# Fitting a minibinder to a bacterial CHY-type domain

An exposed tryptophan surrounded by polar and charged groups poses a chemical problem: a binder must cover nonpolar surface without stranding groups that would otherwise bond to water. The target here, a bacterial CHY-type domain-containing protein, presented such a site, spread over a helix, a strand and neighbouring loops.

Target sequence: MDKITIQGKVVYGVNIDQHTQCKHYHSHLDVIAIKFKCCQKYFSCFFCHKEMTSHPAEKWTLKDFDTYAVLCGKCGLELKINHYFWSDFQCPCCMEKFNPGCKNHWMLYFDHGPNTKYQGNTQCFSKPNSGLV

The starting minibinder, 92 residues long: QNNDFDELKDLMKSGKASNKEIYDAFMDFYKESKKIIKKDKNGKKYLKKLEKLKRLMKKMKKKGKSGKPSKEIVTLLFDVGIYVYFLMLAQQ

The binder's helices 1 and 4 met the target helix carrying N82, H83 and W86, flanked by the target's strand around L77 and loop from P92 to M95. All structures were computed, and each edit's effect was inferred from the predicted interface rather than measured. Each mutant was built on and compared with the current lead, initially the starting design. Residues below belong to the binder unless assigned to the target.

## Helix 4 and the loop before it

The first mutant combined K68E, F78Y, Y85E and F86L. K68 had touched target C94, and the three aromatics had shared target W86, with F78 also meeting target H83 and P92. The computed best guess was that these edits left binding about unchanged. E68 and Y78 kept the old contacts, E85 lost target P128, L86 only grazed target W86, and F5 lost that tryptophan. The lost contacts may have been dispensable, or offset by other changes. The edits were not kept.

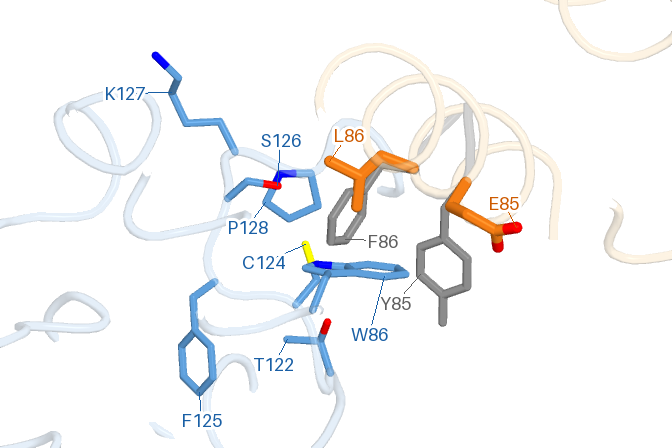
F86L and Y85E near target W86, F125 and P128, with old side chains gray, new ones orange and target residues blue. In every panel, a dashed line is a polar contact in that particular model; only those that persist from model to model count as bonds in the text.

K68F replaced the loop lysine that rested against target C94. With this edit introduced, binding was predicted to weaken. The phenylalanine reached target C93, C94 and M95, so the contacts did not explain the decline: touching more of the target was not enough.

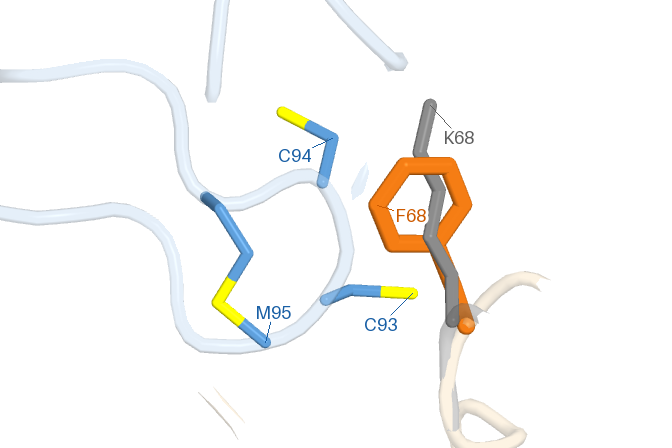
K68F beside target C93, C94 and M95.

F78Y was next paired with I82E, which replaced an isoleucine lying against target N82, H83 and W86. Under these edits, the modelled interface became far weaker, and the binder could not be placed reliably. Since F78Y had been tolerated in the first mutant, the likelier cause was the cost of stripping water from a glutamate at a nonpolar contact.

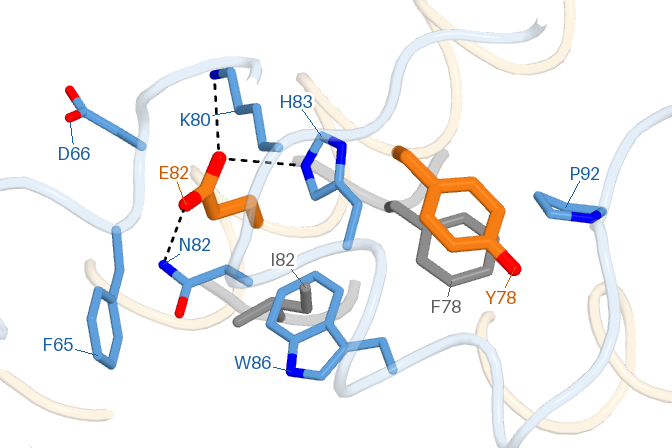
I82E and F78Y among target N82, H83, W86 and P92.

K71D, D79S, Y85V and F86A came together. K71 had touched target L77, D79 had formed a salt bridge with target K80 and a hydrogen bond with target H83, and both aromatics had met target W86. This mutant was predicted to bind far worse, with no dependable arrangement of the complex. Losing polar pairing and aromatic surface together could account for that, although no edit was isolated.

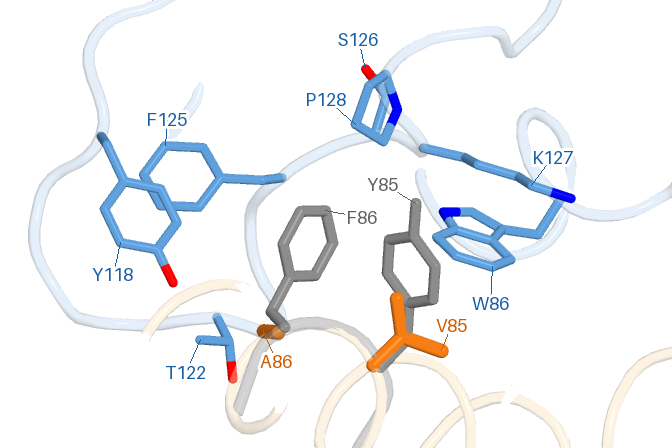
F86A and Y85V laid onto the earlier design's pose, near target W86, F125 and P128.

## The target's strand and helix

D6E lengthened a helix 1 residue that had paired with target K127, while T75Y enlarged one that only brushed target Y68 and H83. Introducing both increased predicted affinity, and this mutant became the current lead. The binder shifted, and Y75 lay against target Y68, L77, E78 and H83, hydrogen bonding to the backbone of that glutamate. E6 sat near the like charge of target D88. Tyrosine filling underused space therefore seemed the likelier benefit, though neither edit was tried alone.

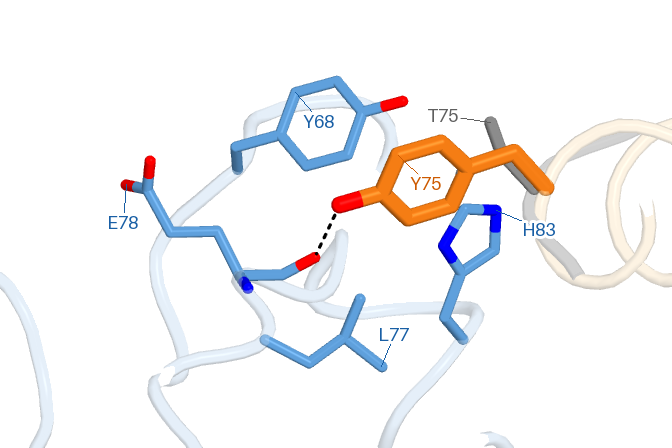
T75Y among target Y68, L77, E78 and H83.

F78V shortened the side chain that contacted target H83, W86 and P92. Following this edit, the modelled complex showed severely impaired binding and no trustworthy geometry. Valine probably could not span those three rings, and its branched beta carbon also suits helices poorly.

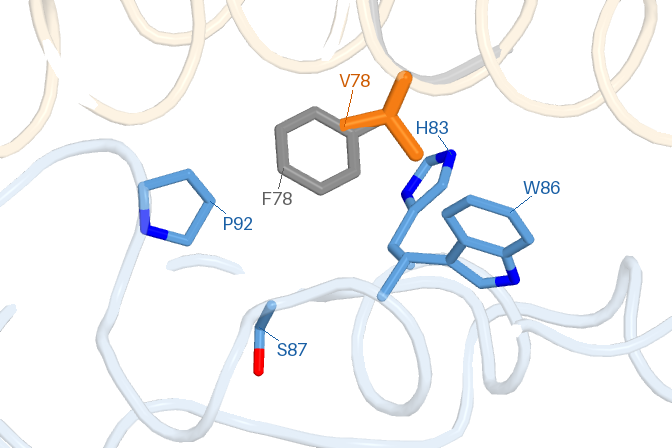
F78V laid onto the earlier design's pose, beside target H83, W86 and P92.

Another mutant carried E6F, M12R, F78L and F86W. E6 had been near target D88, M12 had grazed target M95, F78 had bridged target H83, W86 and P92, and F86 had no consistent partner. The prediction was that these edits greatly weakened binding. In a shifted complex, F6 met target W86, R12 bonded to the backbone of target P92, and W86 of the binder touched target F125. However, L78 missed the target's tryptophan, K9 lost its salt bridge to target D88, and K13 lost its hydrogen bond to target S87. Those losses apparently outweighed the gains.

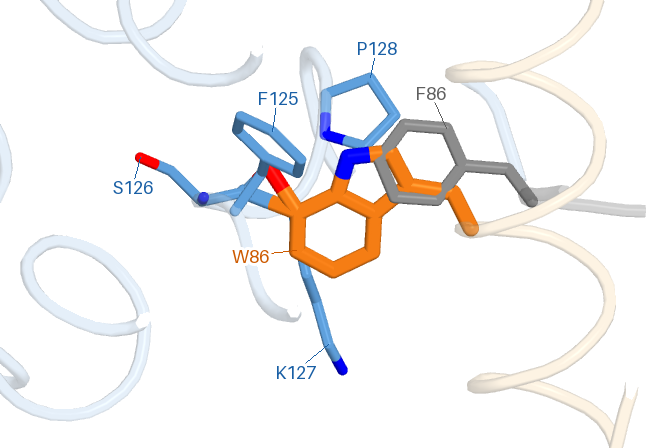
F86W beside target F125, S126, K127 and P128.

I82V trimmed the residue against target N82, H83 and W86, and F86W enlarged one without a lasting contact. When both were introduced, binding was expected to weaken sharply, and the binder's placement became uncertain. Either a small packing gap at 82 or excess bulk at 86 could have been responsible.

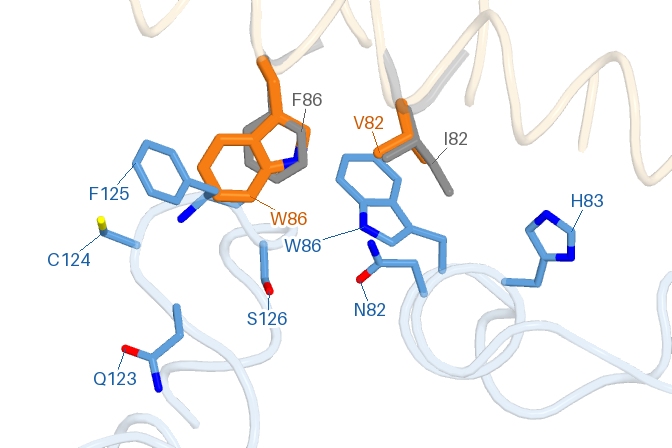
F86W and I82V laid onto the earlier design's pose, near target N82, H83, W86 and F125.

## Around the target's tryptophan

F5P replaced the helix 1 phenylalanine that leaned on target W86. Under this edit, the predicted interface became much weaker, and no reliable complex emerged. Proline removed the aromatic contact and may also have distorted the start of the helix.

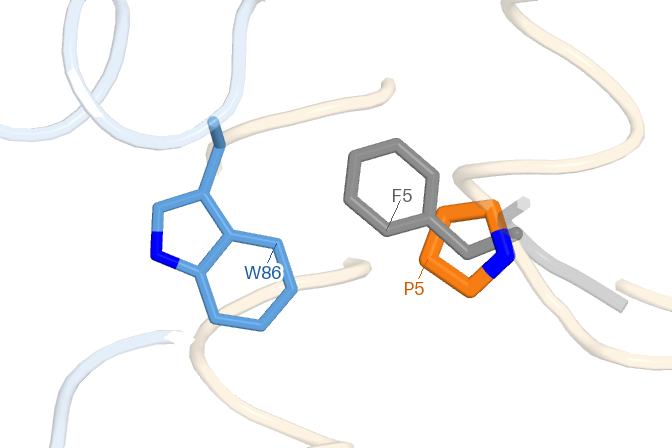
F5P laid onto the earlier design's pose, beside target W86.

F5H offered a different ring for the same contact with target W86. The F5H mutant bound far worse in the prediction, without a settled orientation. Histidine is smaller and more polar than phenylalanine, so both substitutions pointed to a need for nonpolar bulk, whether for touching the target or for supporting the binder's own fold.

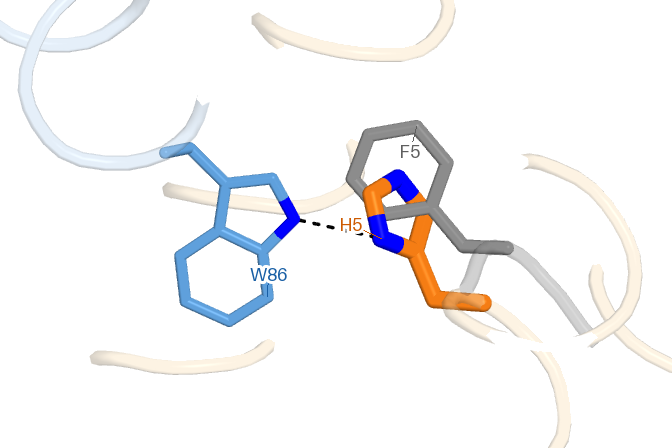
F5H beside target W86.

F78N put a small amide where phenylalanine had met target H83, W86 and P92. Introducing it greatly decreased predicted affinity and left the docking unresolved. Like valine, asparagine presumably lacked the broad face needed to cover this patch.

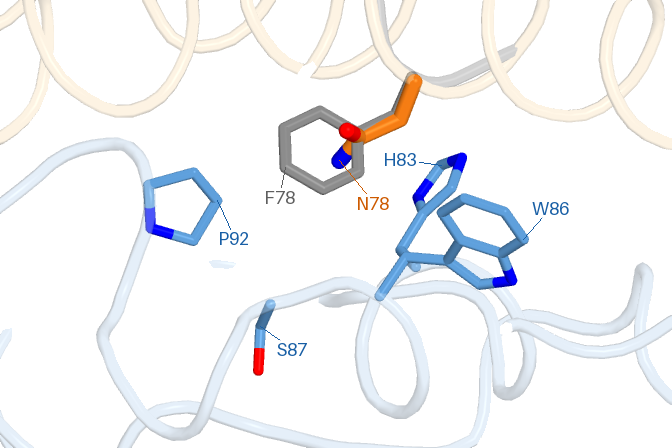
F78N laid onto the earlier design's pose, near target H83, W86 and P92.

## Along the face of helix 4

E6P, Y75S, Y85E and F86I were combined. E6 had neighboured target D88, Y75 had lain along the target's strand, Y85 had touched target W86, and F86 had lacked a regular partner. Following these edits, computed binding was badly impaired, with no credible placement. Loss of the ring at 75 and a proline within helix 1 were both plausible causes.

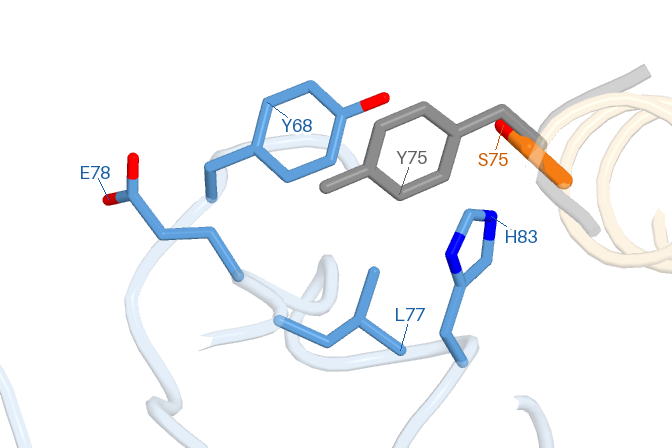
Y75S among target Y68, L77, E78 and H83.

P69I changed a loop proline touching target M95, while Y75D changed the tyrosine against target Y68, L77, E78 and H83. The computed expectation was much weaker binding, and the new contacts could not be read reliably. Aspartate would have surrendered the ring's packing and brought negative charge near target E78, although a loosened loop might also have contributed.

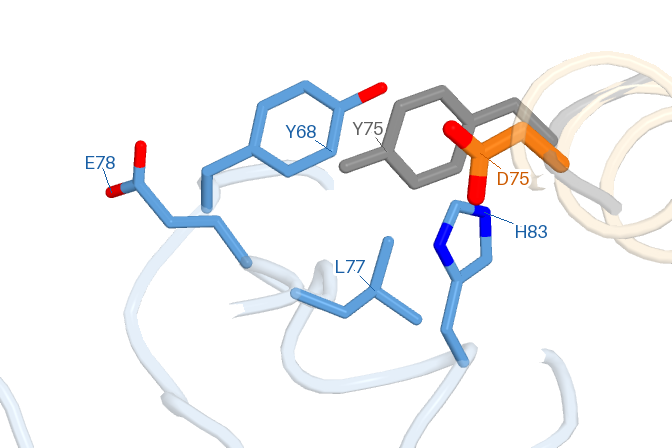
Y75D laid onto the earlier design's pose, near target Y68, L77, E78 and H83.

F78I and I82N altered residues one helical turn apart, both in contact with target H83 and W86. With the pair introduced, binding was predicted to fall steeply, and no convincing complex formed. Together they probably broke up the nonpolar ridge facing the target's helix.

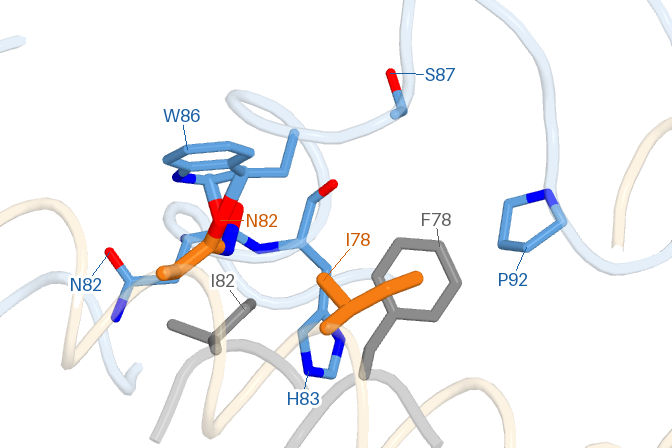
I82N and F78I among target N82, H83, W86 and P92.

V74L added one carbon to the residue nestled against target P92 and C93. Under this edit, the modelled interface became far weaker and its geometry doubtful. Because leucine is also nonpolar, shape was the likely problem: this loop may have left room only for a short side chain.

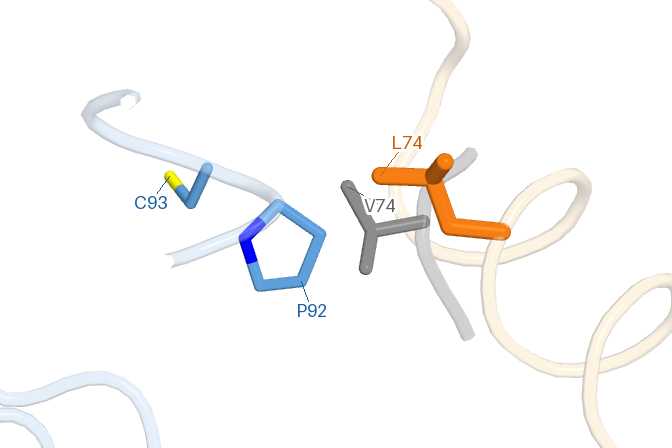
V74L beside target P92 and C93.

## Helix 2 and the wider interface

F29A removed a helix 2 ring that had no persistent contact with the target. The F29A mutant was predicted to bind better and became the current lead. A29 made no regular contact either, but the binder shifted. E6 and K9 settled against target W86, I82 reached target P128, and E6 escaped the like charge of target D88, while Y85 left the tryptophan. The benefit was presumably indirect, perhaps through repacking of the binder's helices.

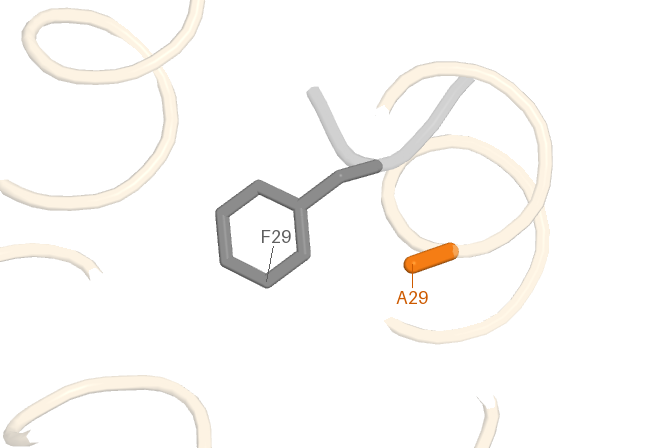
F29A, with no target residue close enough to be drawn.

G67S, K68R, F78Y and F86D followed. In the current lead, G67 had no stable partner, K68 touched target C94, F78 met target H83, W86, S87 and P92, and F86 lay along target residues F125 to P128. Introducing the four edits increased predicted affinity, and all were carried forward. R68 added a hydrogen bond to the backbone of target C94, Y78 preserved the ring's contacts, and S67 remained unengaged. As the binder shifted, D86 only skimmed target N115, I82 left target P128, and L89 gained target N115 and K117. The new hydrogen bond or the reseated end of helix 4 may have helped, but the credit could not be divided.

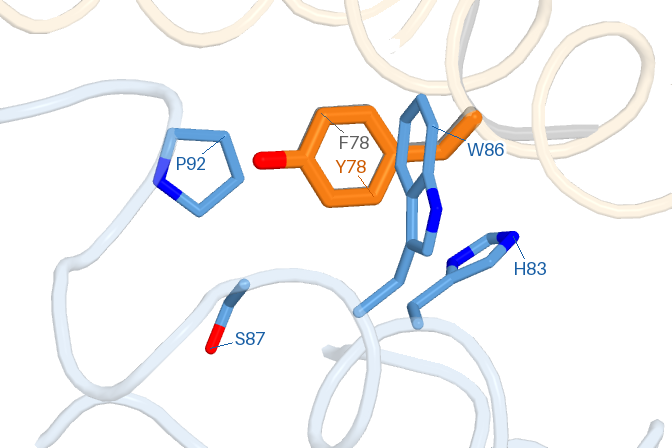
F78Y among target H83, W86, S87 and P92.

N2S, F5M, Y75R and G81M were made together. N2 had grazed target K117, F5 had rested on target W86, G81 had lightly touched that same ring, and Y75 had spanned target Y68, L77, E78 and H83. Following these edits, the complex showed greatly impaired binding in the prediction. R75 kept the backbone hydrogen bond but lost packing against target L77 and E78. M81 and Y85 met target W86, and K71 bonded to the backbone of target C75. However, S2 and M5 had no steady partners, E6 and K9 left the tryptophan, and P69 left target M95. Looser contact at both helix 1 and position 75 was a reasonable explanation.

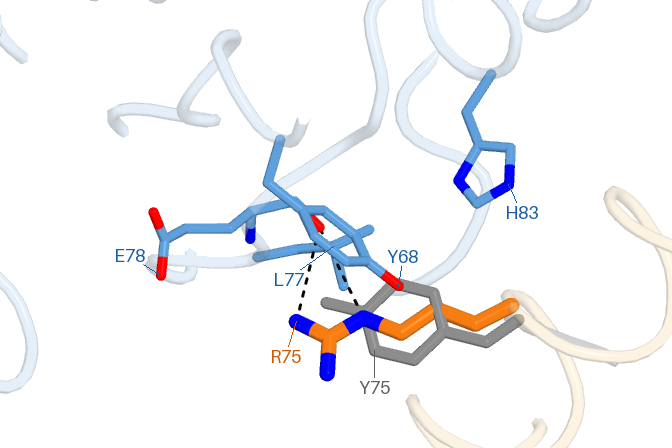
Y75R among target Y68, L77, E78 and H83.

## The interface as a whole

The best design carried D6E, F29A, G67S, K68R, T75Y, F78Y and F86D. It was predicted to bind far better than the start, with a confidently modelled interface.

Its sequence: QNNDFEELKDLMKSGKASNKEIYDAFMDAYKESKKIIKKDKNGKKYLKKLEKLKRLMKKMKKKGKSSRPSKEIVYLLYDVGIYVYDLMLAQQ

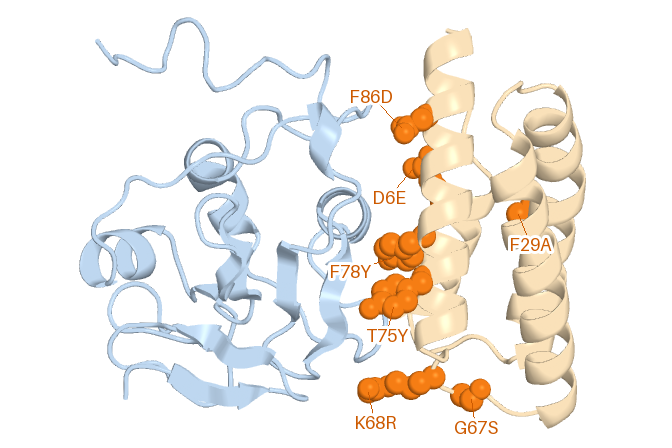
The whole final complex, with the target pale blue, the binder pale orange and side chains that differ from the start as orange spheres.

The predictions favored a nonpolar collar around target W86: phenylalanine at 5, phenylalanine or tyrosine at 78, and isoleucine at 82. They also favored a compact valine at 74 against target P92 and C93, and a tyrosine at 75 that both covered the target's strand and bonded to its backbone. The evidence for 75 and 82 came only from combined edits.

Around this centre, the favored design used K9, K13 and R68 to hydrogen bond to the target's backbone, and D79 to pair with target K80. Positions 85 and 86 tolerated acidic residues in some combinations, and alanine at 29 helped from outside the interface. The predictions argued against smaller, nonaromatic side chains at 78, proline or histidine at 5, leucine at 74 and phenylalanine at 68, and, less directly, against charged or small polar residues at 75 and 82.